Interviewer: The target is a Roadblock/LC7 domain-containing protein from Cyanobacteriota: MTINTAKLESILQNFVTGTSEVQGAALVSPDGLPLASSLPSEMDEERVSAMSAAMLSLGERIGSELSRGFLDRIYVEGEQGYGILTNCGEYAVLLVLASKAAKQGVLLLEIKRVIPELKSALDPIRKISGAYDESSQVDE

The starting binder is a nanobody: QLQLVESGGGLVQAGGSLRLSCTASGSTLVMGWFRQGPGKEREFVAYIIWSYGNTYYADSVKGRFTISRDNAKNTLYLQMNSLKSEDTAVYYCAALYVHKGLHIVWGKGTRVTVSS

Backbone model:
């Protein structure tokens, strides 16, 4: 039984198109697998996801070994823009790519606004229970 | 497609213990146990977030059941202690995994019967 990921991709697409200076977004598992994305066509989703997981792993080590606590967010600031990785529930992280023109405070606010929506769509109990129940109804 | 194989069910006296196992054929994001008792709807028992190890339990089993995993064997466990007659059910393993999107797979179930 396949859960439809269209809701997650729709949320990400609306976030990217509706948020100034955001150029792409991806939801990624800690193991580096893409869950959903809205990325420029020239970017390789699998590669972006693997890099996000590597970043998460190191950030989590810093948090634990240097007593900074649970990882909330990582910022990568480059000459051409930002990559921001934000914890998004128990098995996902959100990567956001933004242009150099982005204001970090505004961008953070917009990321905080989309996180609850994504977490709700990722709820594992609802996903597992709903898929089984739908299969039973279809058979009848 | 990901395959799940459950084992460990059986007949046990009230107050006793059983350990269920579920082996996955590949990587998962979340694995968990559900159960369906006679004449009842399927209900959540416990799940674990695979990479982090965080665990979650239904109130009816907290303190009696322990979910755990062995990453090297791709195997999920459910240690059931202090079993009660109301724990009698078919126990299903379920997994959430990624393969061109999010997918759910269910095991065939393993029967647990708790007798007085």
């Amino acid at each position: 039984m396949t859960i439809n990921t269209a809701k997650l991709e729709s949320i990400l697409q609306n976030f990217v198109t509706g948020t100034s200076e955001v150029q792409g977004a991806a939801l990624v598992s800690p193991d580096g697998l893409p869950l959903a994305s809205s990325l420029p066509s020239e970017m390789d989703e699998e590669r972006v996801s693997a890099m996000s997981a590597a970043m998460l792993s190191l950030g989590e080590r810093i948090g634990s070994e240097l007593s900074r606590g649970f990882l909330d967010r990582i910022y990568v600031e480059g000459e051409q823009g930002y990559g921001i990785l934000t914890n998004c529930g128990e098995y996902a992280v959100l990567l956001v790519l933004a242009s150099k023109a982005a204001k970090q405070g505004v961008l953070l606010l917009e990321i905080k606004r989309v996180i609850p929506e994504l977490k709700s769509a990722l709820d594992p109990i609802r996903k597992i229970s709903g898929a089984y129940d739908e299969s039973s109804q279809v058979d009848e | 497609q990901l395959q799940l194989v459950e084992s460990g069910g059986g007949l046990v006296q009230a107050g006793g213990s059983l350990r269920l196992s579920c082996t996955a054929s590949g990587s998962t994001l979340v694995m968990g146990w559900f159960r369906q008792g006679p004449g009842k709807e399927r209900e959540f028992v416990a799940y674990i977030i695979w990479s982090y190890g965080n665990t979650y339990y239904a109130d009816s089993v907290k303190g009696r059941f322990t979910i755990s995993r062995d990453n090297a064997k791709n195997t999920l466990y459910l240690q059931m202690n202090s079993l009660k007659s109301e724990d009698t059910a078919v126990y299903y393993c379920a997994a959430l995994y990624v393969h061109k999107g999010l997918h759910i797979v269910w095991g065939k179930g393993t029967r647990v019967t708790v007798s007085s």

Where does it sit?

Designer: Against the target's Pro124 to Tyr132 helix and the loops carrying Pro30, Glu90 and Tyr91, with Glu60 and the N-terminus nearby. Numbering is sequential along each chain, not an antibody scheme. All structures and outcomes here are computed, not measured.

Interviewer: In the binder's CDR3 loop, His103 touches and hydrogen-bonds to target Thr2. Can I order H103N without worrying about losing binding?

Designer: Yes, predicted binding improves, and this becomes the baseline. The smaller asparagine keeps both interactions, so the contacts don't explain the gain.

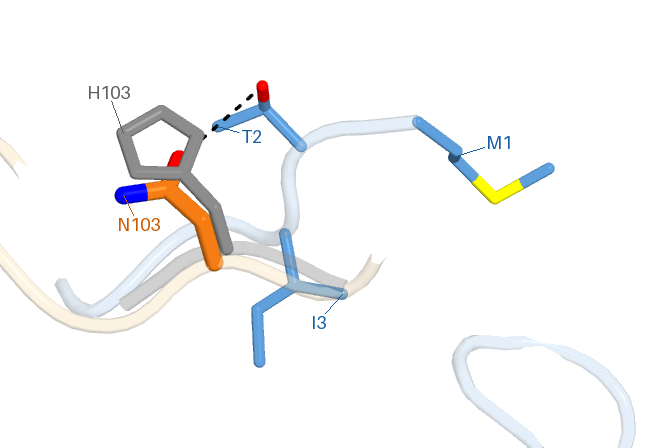
H103N, with the old side chain gray, the new one orange, and target Met1, Thr2 and Ile3 blue. Dashes in these pictures mark polar contacts in a single prediction; only those that persist from model to model count as bonds in the text.

Interviewer: Binder Val30 in CDR1 and Leu96 in CDR3 both touch target Tyr91, and Val30 also meets Pro124. Would V30I with L96Y leave binding unaffected?

Designer: No, predicted binding drops sharply, and the binder has no reliable placement. Larger side chains may crowd Tyr91, though I can't separate the two replacements.

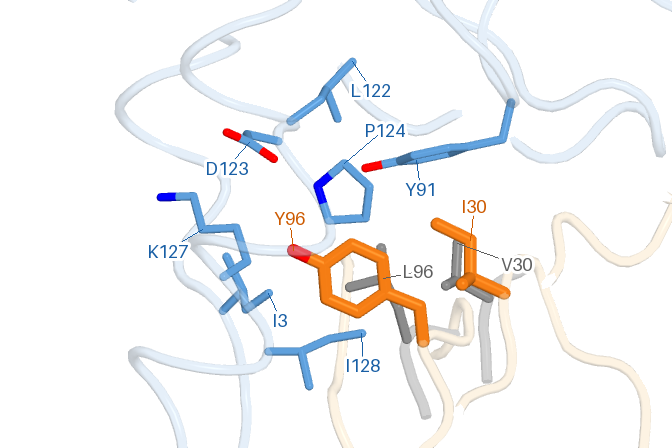
V30I and L96Y near target Tyr91, Pro124, Lys127 and Ile128.

Interviewer: Binder Val105, late in CDR3, makes no consistent target contact. Does V105Y strengthen binding?

Designer: No, modelled binding weakens. Tyrosine finds no steady partner either, while binder Asn103 and Ile104 lose their hydrogen bonds to target Thr2 and Met1. The ring may disturb its neighbours.

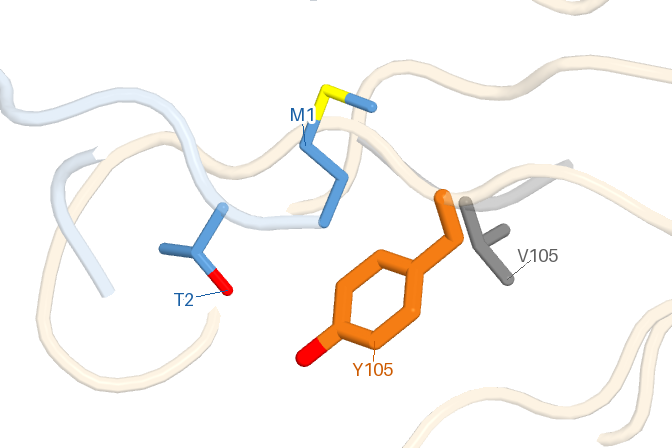
V105Y with target Met1 and Thr2.

Interviewer: Binder Leu29 in CDR1 rests on target Tyr91. Framework Tyr47 covers target Pro124 and Ile125 and hydrogen-bonds to Glu90. True or false: L29I with Y47S binds less well than the baseline.

Designer: True, far less well in the prediction, which settles on no clear arrangement. Losing the aromatic cover is a plausible cause, but the altered branching at 29 could also matter.

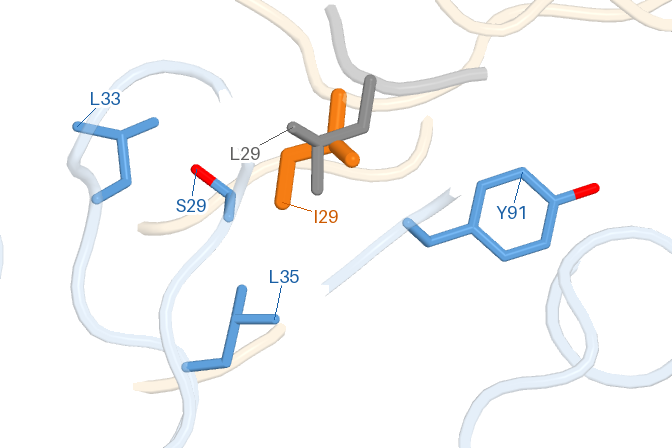
L29I near target Leu33, Leu35 and Tyr91.

Interviewer: Binder Ile49 in CDR2 lies against target Glu90 and Tyr91. Can I safely order I49W?

Designer: No, expected binding falls steeply, and the binder's position becomes uncertain. Tryptophan probably doesn't fit a space suited to isoleucine.

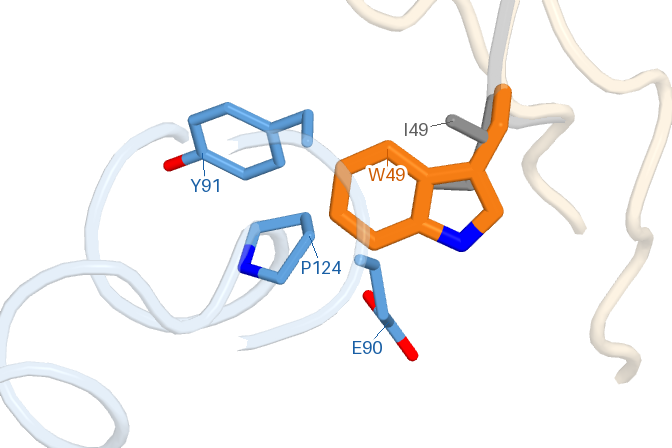
I49W laid onto the earlier design's pose, beside target Glu90, Tyr91 and Pro124.

Interviewer: In CDR3, Leu102 touches target Leu35. Binder Ile104 meets target Ile3, Lys127 and Ile128, with a backbone hydrogen bond to Met1. Is binding unaffected by L102F with I104F?

Designer: No, computed binding is much weaker, with no dependable complex. Two rigid rings may be too bulky here, despite being hydrophobic.

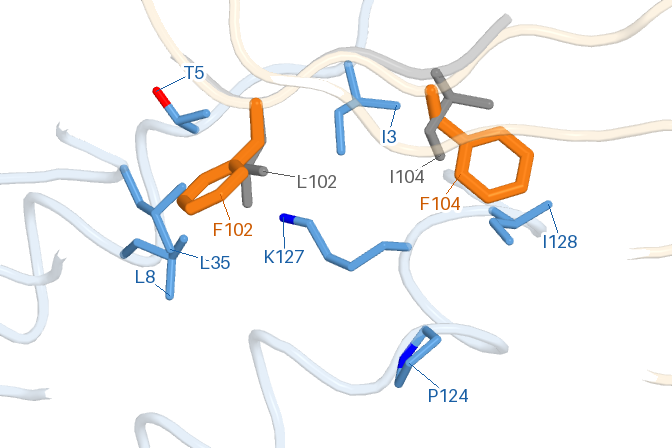
L102F and I104F laid onto the earlier design's pose, near target Ile3, Leu35, Lys127 and Ile128.

Interviewer: Binder Tyr52 in CDR2 contacts target Pro30 and Glu60, hydrogen-bonding to the latter. Does Y52D bring stronger binding?

Designer: No, predicted binding weakens greatly, and the binder cannot be placed with confidence. Aspartate is probably repelled by target Glu60 and Glu90.

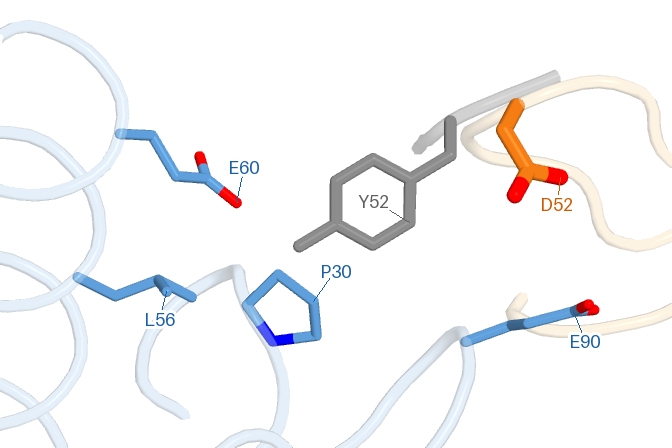
Y52D among target Pro30, Leu56, Glu60 and Glu90.

Interviewer: Take that same tyrosine, plus CDR3's Gly101, which grazes target Thr5 and Leu35. True or false: Y52F with G101E weakens binding.

Designer: True, by a wide predicted margin, and no trustworthy pose emerges. Phenylalanine lacks the hydroxyl for bonding to Glu60, while glutamate adds charge and restricts a flexible backbone. Either could be responsible.

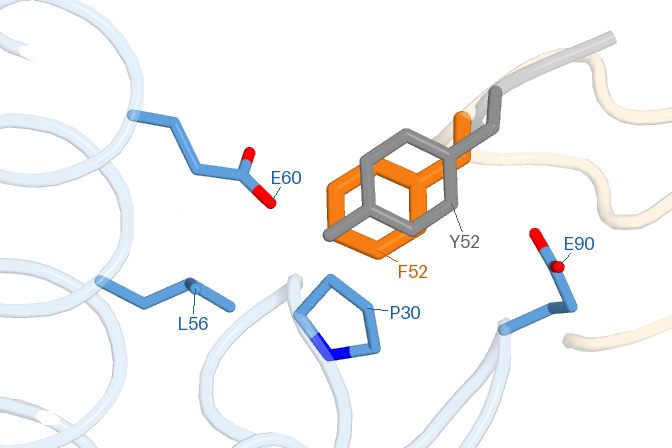
Y52F with target Pro30, Glu60 and Glu90.

Interviewer: Can I order I104F alone without losing binding, given isoleucine's contacts with target Ile3, Lys127 and Ile128?

Designer: No, binding is predicted to drop. Phenylalanine keeps the Met1 backbone bond and touches target Ile3 and Ala131, but leaves Lys127 and Ile128, suggesting a poorer fit against the helix. The loss is milder than with both phenylalanines, so L102F probably adds harm in that pair.

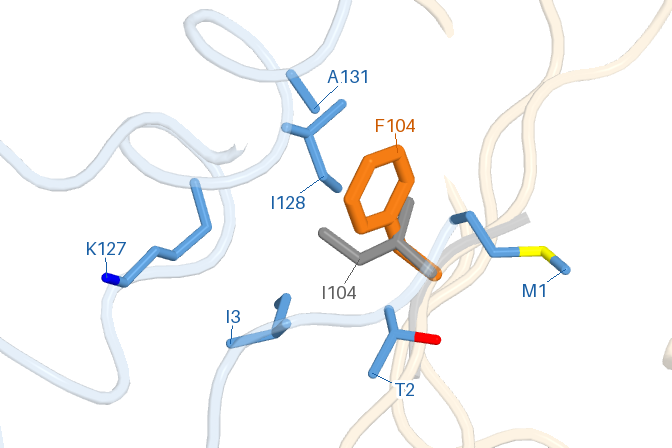
I104F near target Met1, Ile3, Lys127, Ile128 and Ala131.

Interviewer: The baseline still has Tyr52 against target Pro30 and Glu60. Is it true that Y52N leaves binding unaffected?

Designer: No, predicted binding rises, and this variant becomes the baseline. Asn52 gives up those contacts and hydrogen-bonds to target Glu90, as binder Asn54 now does. Neutral amides can donate hydrogen bonds to a carboxylate, which apparently outweighs also losing the bonds to target Met1 and Thr2.

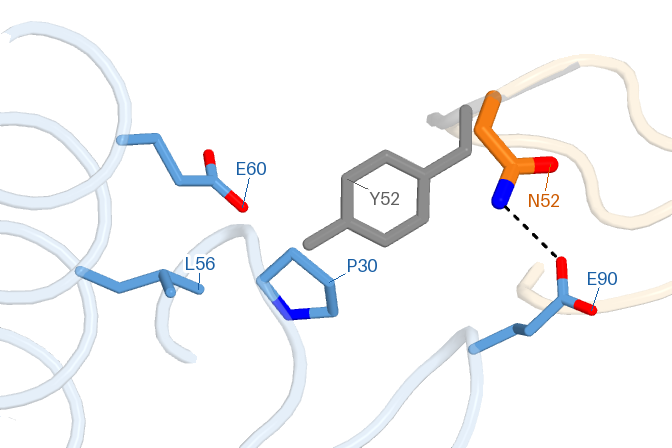
Y52N among target Pro30, Leu56, Glu60 and Glu90.

Interviewer: Binder Ser51 in CDR2 only brushes target Pro30 and Glu90, and Ile104 now rests on target Lys127, Ile128 and Ala131. Does S51R with I104A strengthen binding?

Designer: Yes, modelled binding is much stronger, and both replacements enter the baseline. Arg51 lies against Pro30 and forms a salt bridge with target Glu60. Ala104 makes only light contact, but binder Leu102 gains packing against target Leu35 and Tyr91, plus a backbone hydrogen bond to Leu35. Binder Ile49 loses Tyr91. Charge pairing may help, and alanine may let CDR3 settle, but neither replacement appears alone.

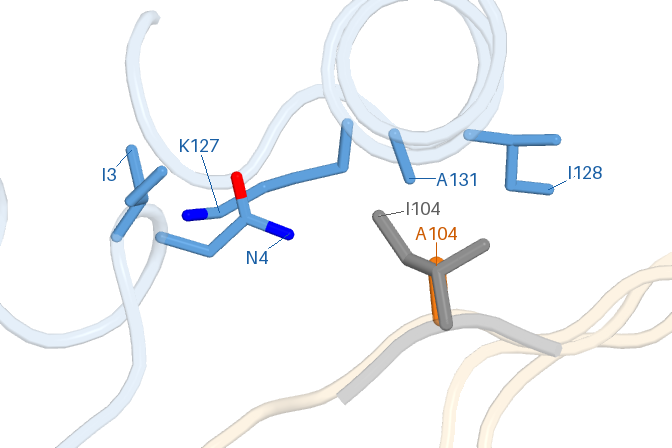
I104A near target Asn4, Lys127, Ile128 and Ala131.

Interviewer: That leaves binder Ile49 touching target Glu90. True or false: I49H binds less well.

Designer: True, predicted binding falls heavily, with no well-defined pose. Histidine and tryptophan both fare badly here, suggesting that this position prefers an aliphatic shape to a ring.

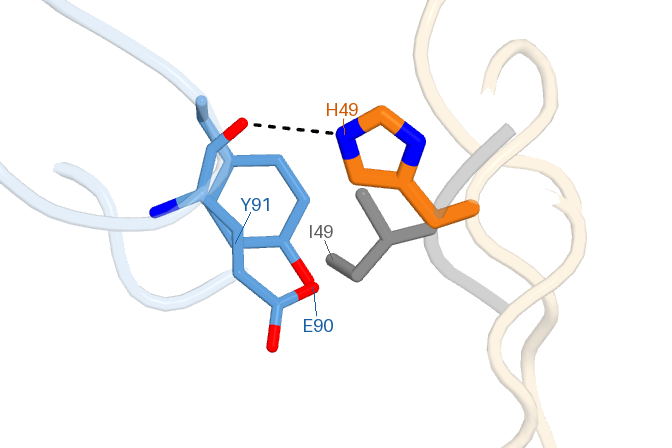
I49H beside target Glu90 and Tyr91.

Interviewer: Binder Asn54 hydrogen-bonds to target Glu90, and Ala94, at the base of CDR3, touches target Ile128. Can I order N54D with A94D without worry?

Designer: No, a large loss is predicted, and the binder shifts. Asp94 touches Ile128 and hydrogen-bonds to target Tyr132, but Asp54 has no stable partner. Binder Asn52 loses its Glu90 bond, and Trp106 loses its packing and hydrogen bond with Ile128. Repulsion from Glu90 and a charge against the hydrophobic helix face could both contribute.

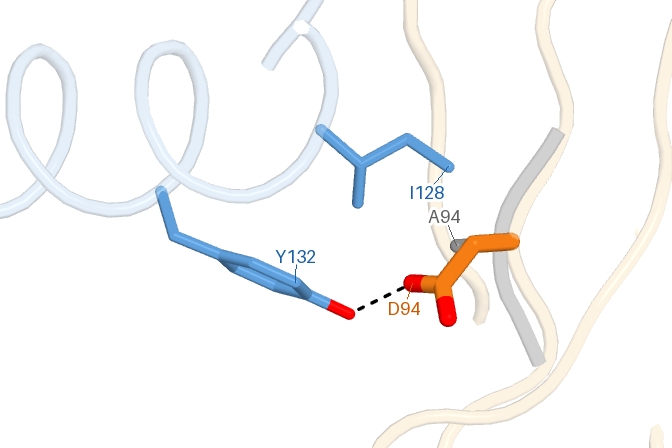
A94D beside target Ile128 and Tyr132.

Interviewer: Binder Asn52 bonds to target Glu90, while CDR3's Lys100 skims target Thr5. Would N52F with K100N leave binding unchanged?

Designer: No, computed binding drops. Phe52 only grazes target Glu60 and Glu90, Asn100 makes no lasting contact, and binder Leu102 loses its backbone bond to Leu35. The missing hydrogen bonds may explain it, though the replacements' shares are unknown.

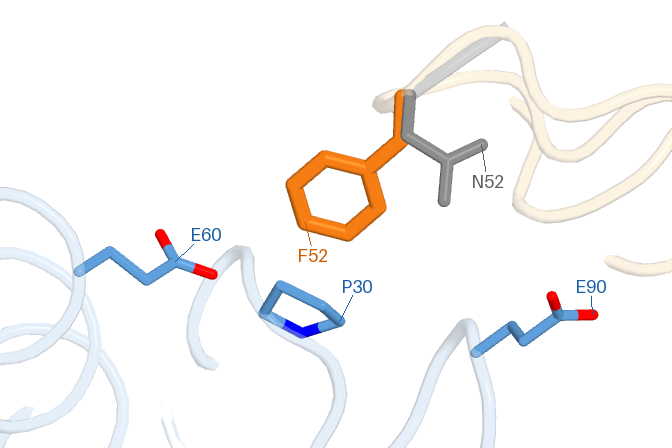
N52F near target Pro30, Glu60 and Glu90.

Interviewer: Binder Arg51 touches target Pro30 and pairs with Glu60, beside Asn52's bond to Glu90. Does R51Y with N52L bind more strongly?

Designer: No, predicted binding is far weaker. Tyr51 keeps Pro30 but exchanges the salt bridge for a hydrogen bond, and Leu52 touches Glu90 without bonding. Binder Ile49 regains target Tyr91, which apparently cannot offset poorer pairing with the two glutamates.

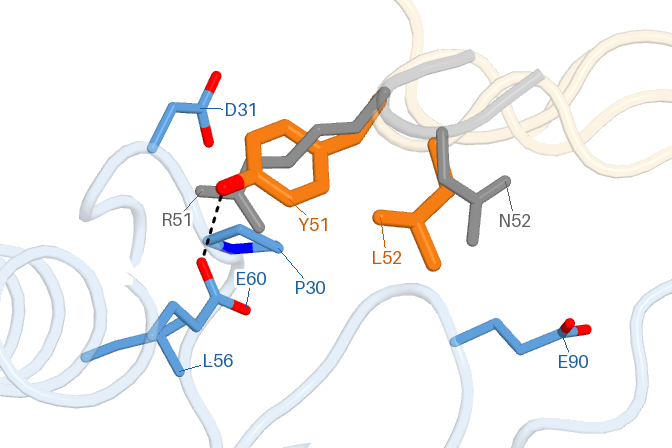
R51Y and N52L near target Pro30, Glu60 and Glu90.

Interviewer: Binder Val30 sits against target Tyr91 and Pro124, and Lys100 just reaches target Thr5. True or false: V30G with K100S weakens binding.

Designer: True, the predicted loss is large, and the binder's placement is unresolved. Glycine removes hydrophobic packing and may loosen CDR1, although K100S could contribute.

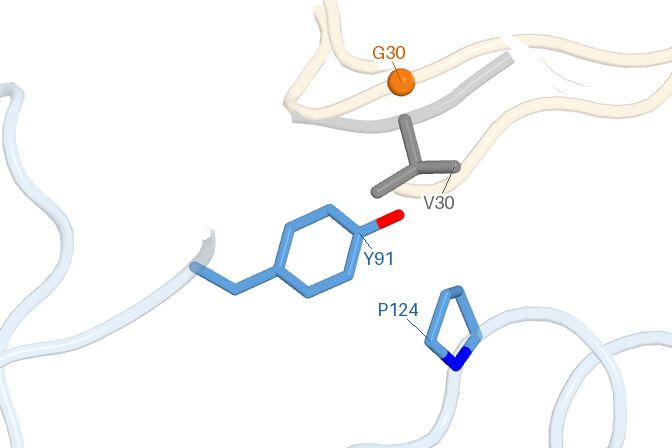
V30G beside target Tyr91 and Pro124.

Interviewer: Which variant ranks best overall?

Designer: The one carrying S51R, Y52N, H103N and I104A. Its modelled interface is confident, and its predicted binding is far better than the start's. Its sequence is: QLQLVESGGGLVQAGGSLRLSCTASGSTLVMGWFRQGPGKEREFVAYIIWRNGNTYYADSVKGRFTISRDNAKNTLYLQMNSLKSEDTAVYYCAALYVHKGLNAVWGKGTRVTVSS

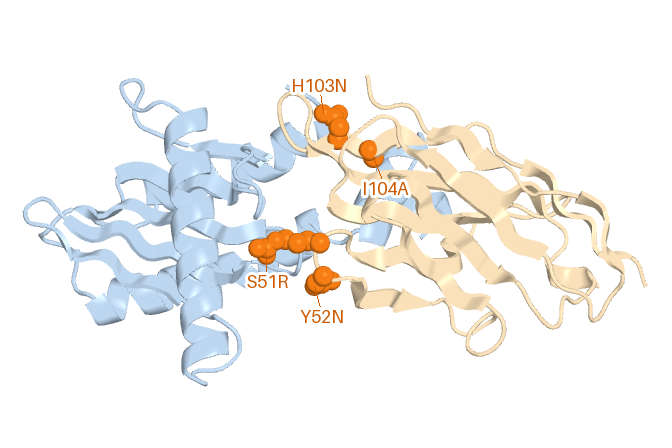
The whole final complex, with the target pale blue, the binder pale orange and side chains that differ from the start as orange spheres.

Interviewer: What does this target want from a binder?

Designer: The predictions favor a hydrophobic core with polar partners for the acidic patch. Binder Leu29, Val30, Leu96 and Leu102 supply aliphatic contacts around target Tyr91, and Leu102 also bonds to the backbone of target Leu35. The binder's aromatic Phe34, Phe44, Tyr47 and Trp106 cover the helix from Pro124 to Tyr132.

In CDR2, they favor positive Arg51 facing target Glu60, and neutral hydrogen-bond donors Asn52, Asn54 and Tyr56 around target Glu90. In CDR3, they favor Asn103 and, at least alongside Arg51, a small Ala104.

They disfavor rings at binder positions 49, 104 and 105, and aspartate at 52. Less certainly, because the evidence comes from paired replacements, they argue against acids at 54 and 94, extra bulk at 96 and 102, and trimming Val30 or Tyr47.